# Editing a minibinder against ribosomal protein L22e

The target, eukaryotic ribosomal protein L22e: MSKPAAKPATKAGAKPAAGKGGKNAPKHKFIIDYARPVSDQIFDTAAFEKFLHDHIKVDGKEGNLGDKVKIHKNDQRLTLTSQIPFSKRYLKYLTKKFLKKSTLRDFIRVVASSKDTYELRFFNLSTGDEEEE

The starting design, an 86-residue minibinder: GYTREQREALFRLGLRRFREAMRIADETARRADPELYRAVMRLRRLARRYEGYLREAFENQDDITLYIDVNVMAVMLRMARELAAQ

The two are predicted to dock like this:
């Protein structure tokens, strides 16, 4: 990409040859859907991204993700991809830790909404916590 | 960071939202059937907990937490109004 200068660029298709890499394809992909608390302005997405970056351990060290774990976010969700073993449960653990640090844990639950996705949901007043197991 | 005036204004807004949520909840509780009454009591407990967090954030000059907890109070107020509409 360029500023125009940068190219537009025809061979802008840099290359799929590099990008095809089956050997470098992410082995795991997980999503945190935080659209609801973000819309109510109670969830700081930049702080959450930084927290995950700083607390995910790779080769026993925190804060050094390298090319092995990648994090992308927008205002609706955070996507984490990993080349190394990385469990959905580990992401849930870190998410709960962030919520506790941010005083939101008592109000927001981390709920599996699909195989690869957690959703941040508000505590359900009508049914109570008993039904969220 | 927030100025002292900004921090105090946010704190007052959070307390206004809390007090209004509690007023609505108390009015709703007086007429509630058992299921609605339980939901209202859960709301009251949760809102009181976040009033505590709001005061702590204010006293500690924790502006990020203060901003978040003020907005949590807006959510509590909305929930109180939703319960009151039942």

The site combined a nonpolar patch, formed by target I42, F107, F122, F123 and L125, with polar residues including D40, Q41, T103 and D106. The binder's second helix lay along target T103, D106, F107 and L125, while its third helix covered target D40 to I42 and reached F107 and F122.

All structures and changes in binding described here were computed, not measured. Each variant was made from the best design so far, the incumbent, and compared with it.

## 1. Y53→R

Y53→R, in the second helix, was predicted to bind worse. The tyrosine had rested against target T103 and hydrogen-bonded to target D106. Arginine kept the T103 contact and bonded instead to T103 and the target's S102 backbone, apparently a poor exchange for the ring.

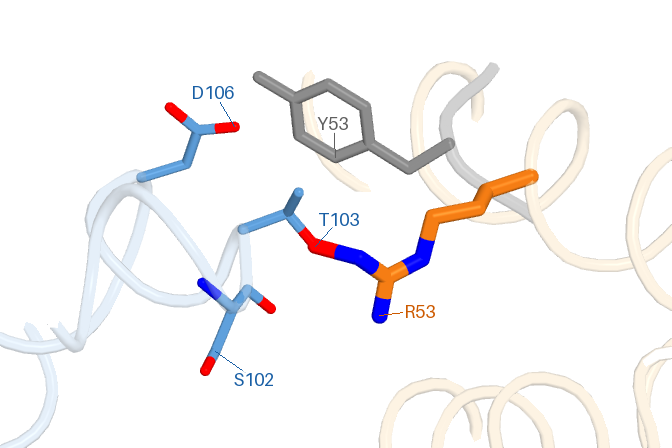
Y53→R near target S102, T103 and D106, with the old side chain gray, the new one orange and target residues blue. Each close-up shows one of several predicted models, with close polar atoms joined by dashes; some don't hold up in repeat predictions, and the text doesn't count them.

## 2. R42→Y

With R42→Y, also in the second helix, predicted binding stayed about the same. Both side chains touched target F123 and L125. Tyrosine gave up the arginine's hydrogen bonds to the target backbone at L125 and S126 but made one at D106, which may have compensated. R42 was retained.

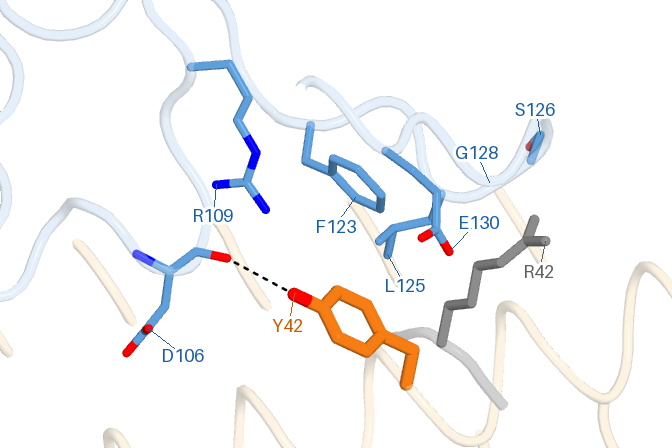
R42→Y with target D106, F123, L125 and S126.

## 3. A39→W

The A39→W variant was predicted to bind worse. Like alanine, tryptophan met target L125 from the second helix, but the pose shifted and binder R42 lost its hold on target L125 and S126. The large ring probably needed more room than the position offered.

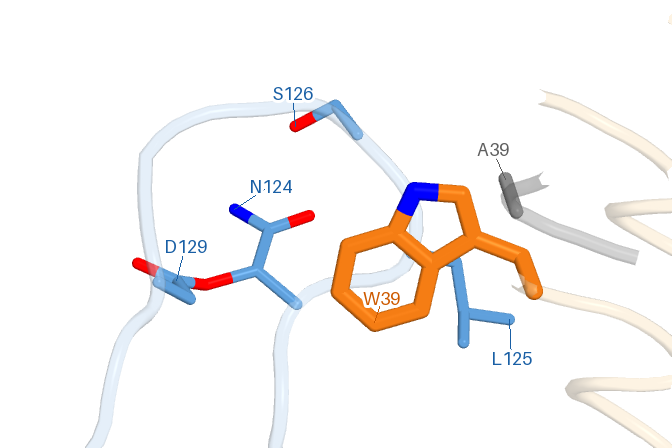
A39→W beside target N124, L125 and S126.

## 4. L43→D

Predicted binding was far worse after L43→D. This second-helix leucine had leaned on target L125, and with aspartate no reliable binding arrangement emerged. A charged group against a hydrocarbon side chain would lose water without gaining a partner, a likely cause.

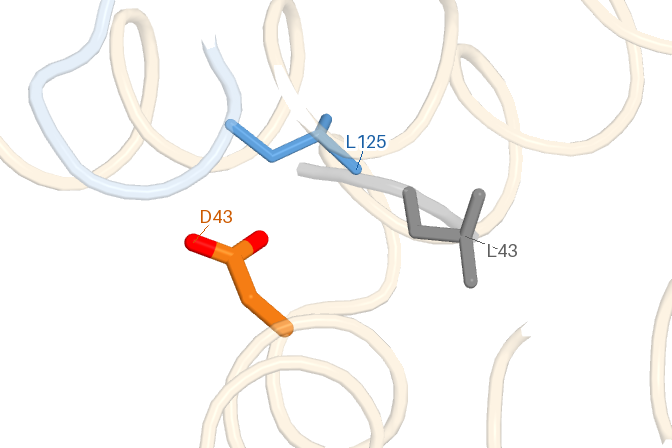
L43→D near target L125, with the variant laid onto the earlier design's pose.

## 5. Y50→Q

Y50→Q was predicted to bind better and became the incumbent. In the second helix, glutamine preserved the tyrosine's hydrogen bond to the target's T103 backbone and its contact with F107, without the ring's packing against T103 and D106. Binder V75 gained contact with target I42, while binder Y53 lost its bond to D106, among other losses. Perhaps the slimmer side chain let the helices settle more comfortably.

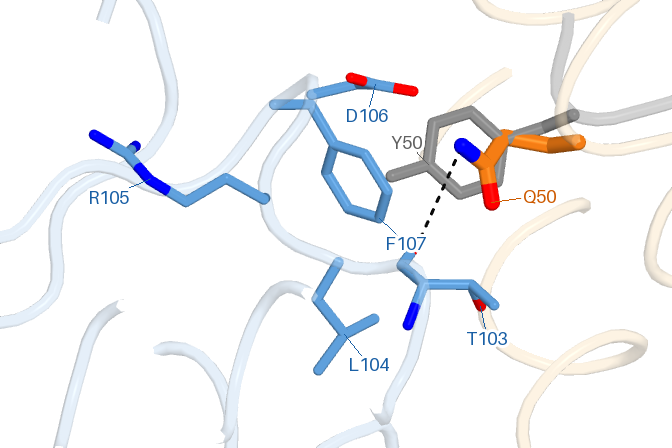
Y50→Q with target T103, D106 and F107.

## 6. I64→K

I64→K, in the third helix, was predicted to bind better still. Isoleucine had only grazed target D44, whereas lysine formed a salt bridge with it. That charge pairing plausibly outweighed the loss of binder Q50's backbone bond and binder R42's contact with target F123. The incumbent now carried Q50 and K64.

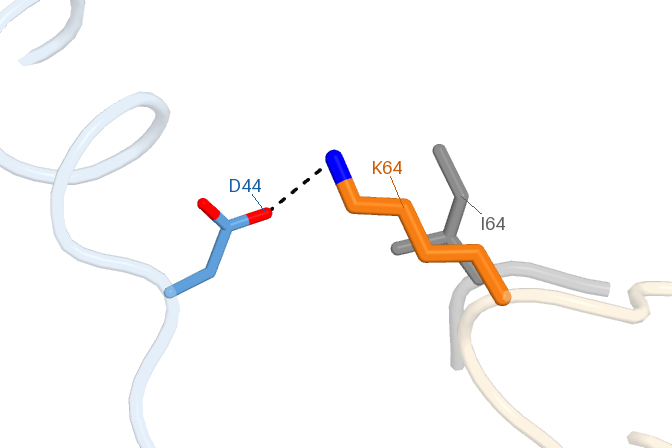
I64→K next to target D44.

## 7. M76→I

M76→I gave a variant predicted to bind worse. Both side chains reached target F107 from the third helix, but binder Q50 lost contact with that ring. Isoleucine branches close to the backbone and may have fitted less readily than flexible methionine.

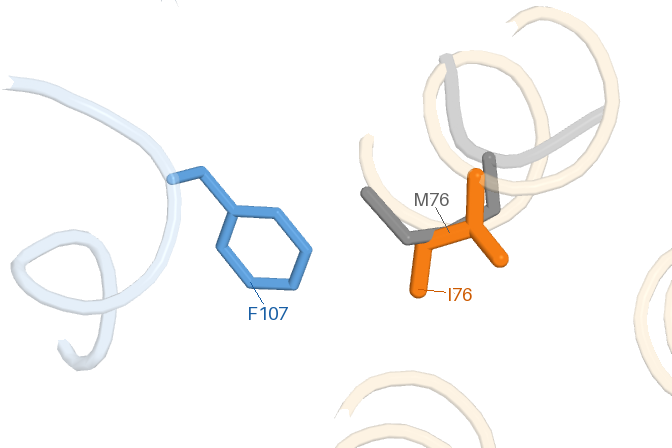
M76→I beside target F107.

## 8. L46→V

L46→V made little difference to predicted binding. Valine touched target D106 and F107 from the second helix, as leucine had, suggesting that a smaller aliphatic side chain sufficed. Binder Q50 regained its backbone bond and binder R49 lost some contact with D106, among other adjustments. L46 stayed.

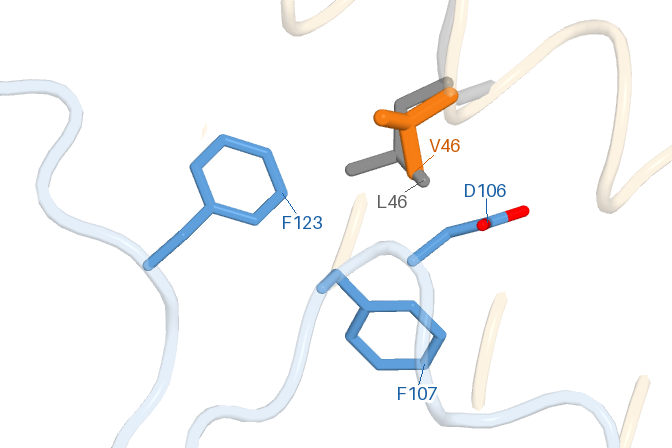
L46→V with target D106, F107 and F123.

## 9. A39→L

For A39→L, the prediction was worse binding. Leucine extended the alanine's contact with target L125 to S126 and T127, while binder Q86 lost a hydrogen bond to S126. Taken with the tryptophan result, this suggested that extra bulk disturbed this end of the site, even when it added contact.

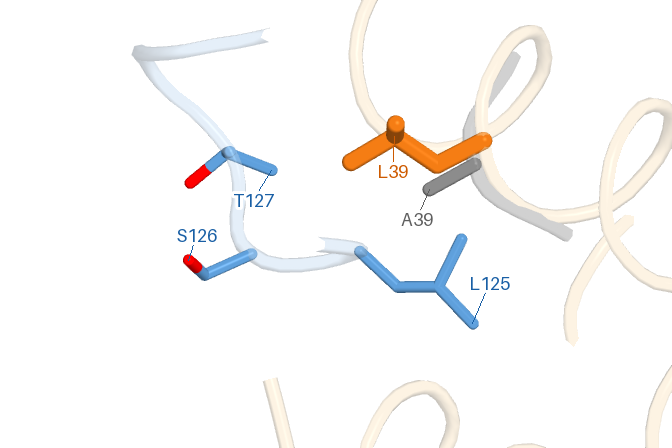
A39→L alongside target L125, S126 and T127.

## 10. Y53→L

Y53→L was predicted to bind worse than the incumbent. Leucine lay against target T103 just as tyrosine had, so the contacts offered no clear explanation. A broad, flat ring may simply have covered the threonine better.

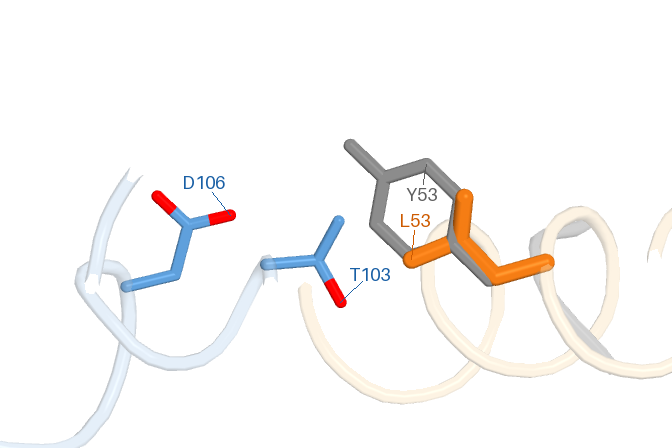
Y53→L near target T103 and D106.

## 11. Y53→S

The Y53→S variant was predicted to bind far worse. Serine hardly reached target T103, and binder L46 came away from target F107. The steeper decline than with leucine or arginine suggested that position 53 needed enough bulk to cover T103.

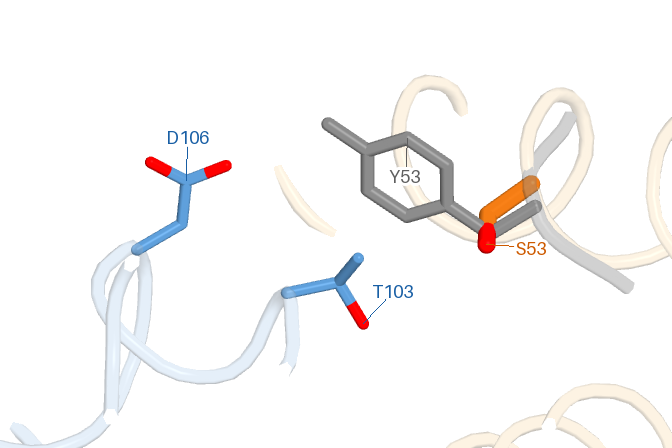
Y53→S with target T103 and D106.

## 12. M76→F

With M76→F, the design was predicted to bind worse. Phenylalanine kept the methionine's contact with target F107, but binder L46 moved from F107 to target F123. Like isoleucine, the ring seemed to dislodge a neighbor from F107, hinting that an unbranched chain shared this space best.

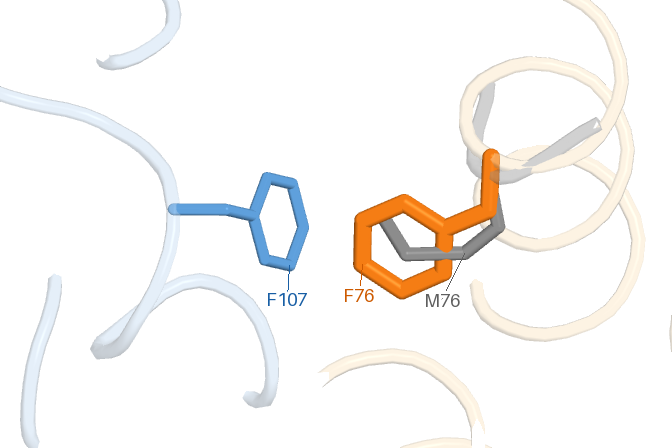
M76→F next to target F107.

## 13. L46→Y

L46→Y led to worse predicted binding. Tyrosine still touched target D106, but traded the leucine's contact with F107 for F123 and L125. Since valine had kept F107 and been tolerated, a compact side chain facing that ring appeared preferable.

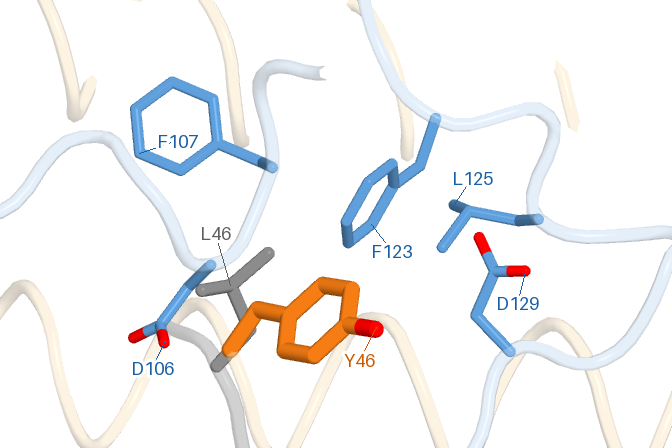
L46→Y among target D106, F107, F123 and L125.

## 14. R42→K

R42→K was predicted to bind about as well as the incumbent. Arginine had by then touched only target G128, and lysine met L125 instead. As with tyrosine, the partners changed to little effect, suggesting a permissive position. The arginine remained.

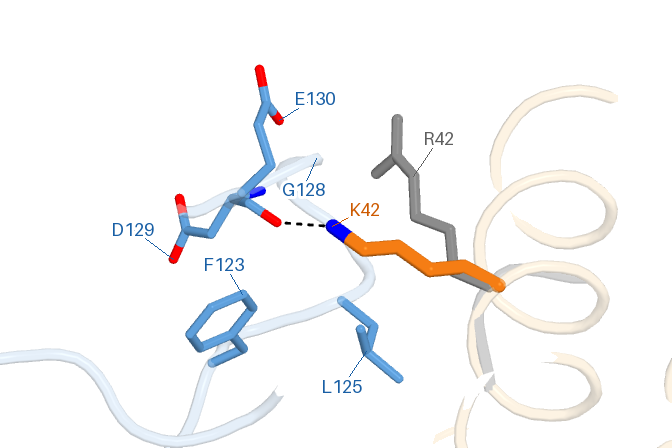
R42→K near target L125 and G128.

## 15. Y67→F

Predicted binding was essentially unchanged by Y67→F, in the third helix. Removing the hydroxyl ended the hydrogen bond to target Q41, but the ring settled against that residue. The bond was probably worth little, as is common where water can substitute. Y67 was kept.

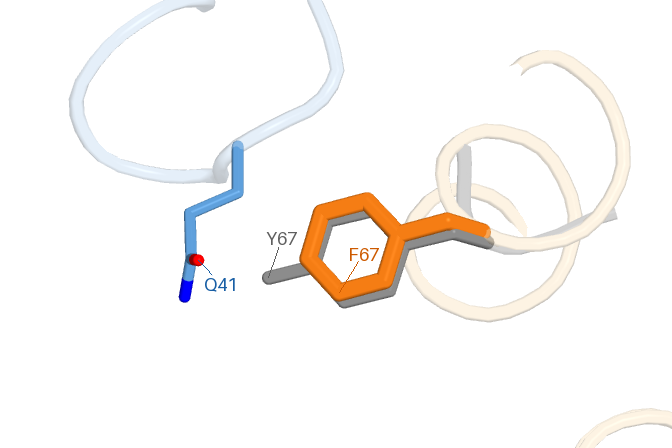
Y67→F beside target Q41.

## 16. Y53→R

Y53→R, now combined with Q50 and K64, was again predicted to bind worse. Arginine kept the contact with target T103 and added a hydrogen bond to it. This time the tyrosine had no bond to target D106 to lose, which pointed to the ring itself as its advantage.

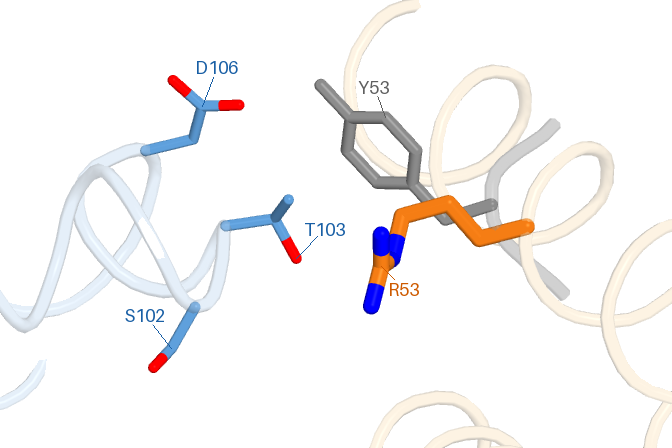
Y53→R with target S102, T103 and D106.

## 17. R78→V

After R78→V, the design was predicted to bind far worse. The third-helix arginine had formed a salt bridge with target D40, whereas valine made no lasting contact with the target. That bridge was apparently valuable despite the positive charge of target R36 nearby.

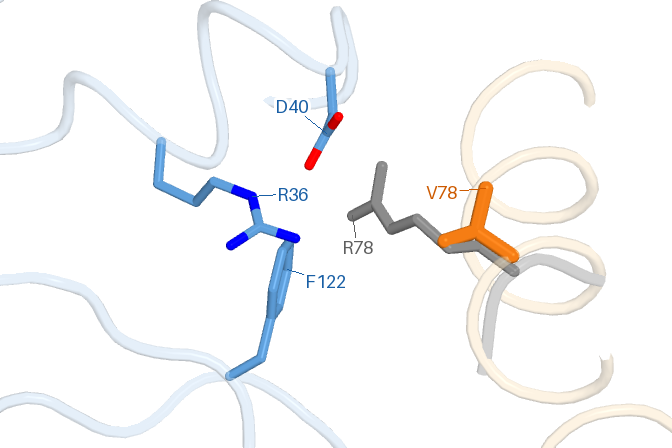
R78→V near target R36, D40 and F122.

## 18. R49→L

The R49→L variant was predicted to bind worse. Leucine still touched target D106 from the second helix but could not replace the arginine's salt bridge, and binder Q86 lost its bond to target S126. Contact alone seemed insufficient beside this aspartate.

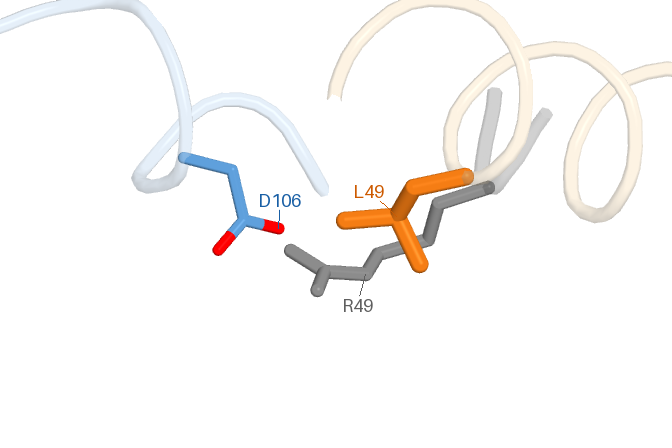
R49→L next to target D106.

## 19. D69→K

D69→K, in the third helix, was predicted to bind better and became the incumbent. Aspartate had scarcely reached target T103, while the longer lysine hydrogen-bonded to both its side chain and its backbone. Binder Q50 also recovered its bond to that backbone. Replacing a negative charge with a positive one may additionally have suited this acidic site.

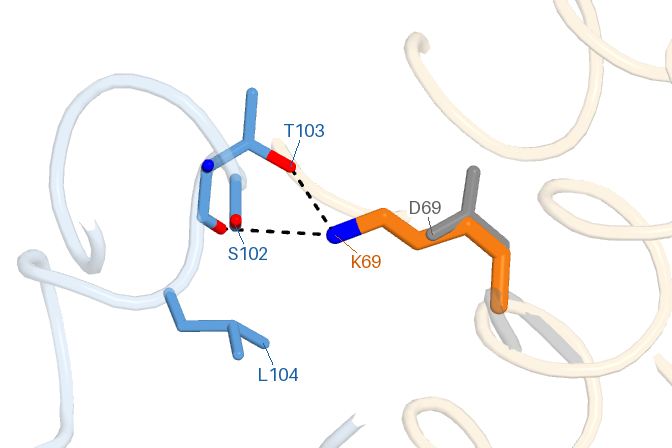
D69→K with target S102, T103 and L104.

## What this target wants from a binder

The best design carried Y50→Q/I64→K/D69→K. It was predicted to bind far better than the starting design, with a confidently modelled interface.

Its sequence: GYTREQREALFRLGLRRFREAMRIADETARRADPELYRAVMRLRRLARRQEGYLREAFENQDDKTLYIKVNVMAVMLRMARELAAQ

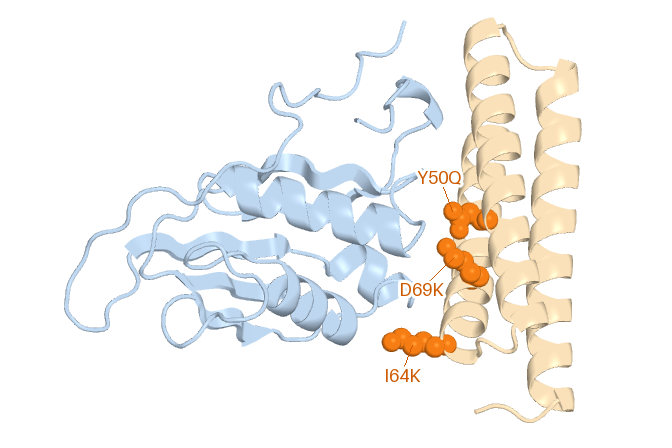
The whole final complex, with the target pale blue, the binder pale orange and side chains that differ from the start as orange spheres.

The predictions favored positive side chains facing the target's aspartates: binder R78 at D40, R49 at D106 and K64 at D44. Around target T103, they favored hydrogen-bond donors at binder positions 50 and 69, glutamine and lysine respectively, with the tyrosine ring retained at 53.

On the nonpolar patch, fit appeared to matter more than size. Target F107 was best served by methionine at binder position 76 and leucine or valine at 46, and target L125 by alanine at 39 and leucine at 43. Binder I68, V72 and V75 covered target I42, N71 bonded to the Q41 backbone and M79 met F122, though none of these was edited. Binder positions 42 and 67 tolerated the substitutions tried.

The predictions argued most strongly against an acidic residue at binder position 43, a tiny one at 53 and loss of the salt bridge from 78. They also disfavored bulk at 39, a ring at 46, branched or aromatic residues at 76 and an uncharged replacement at 49.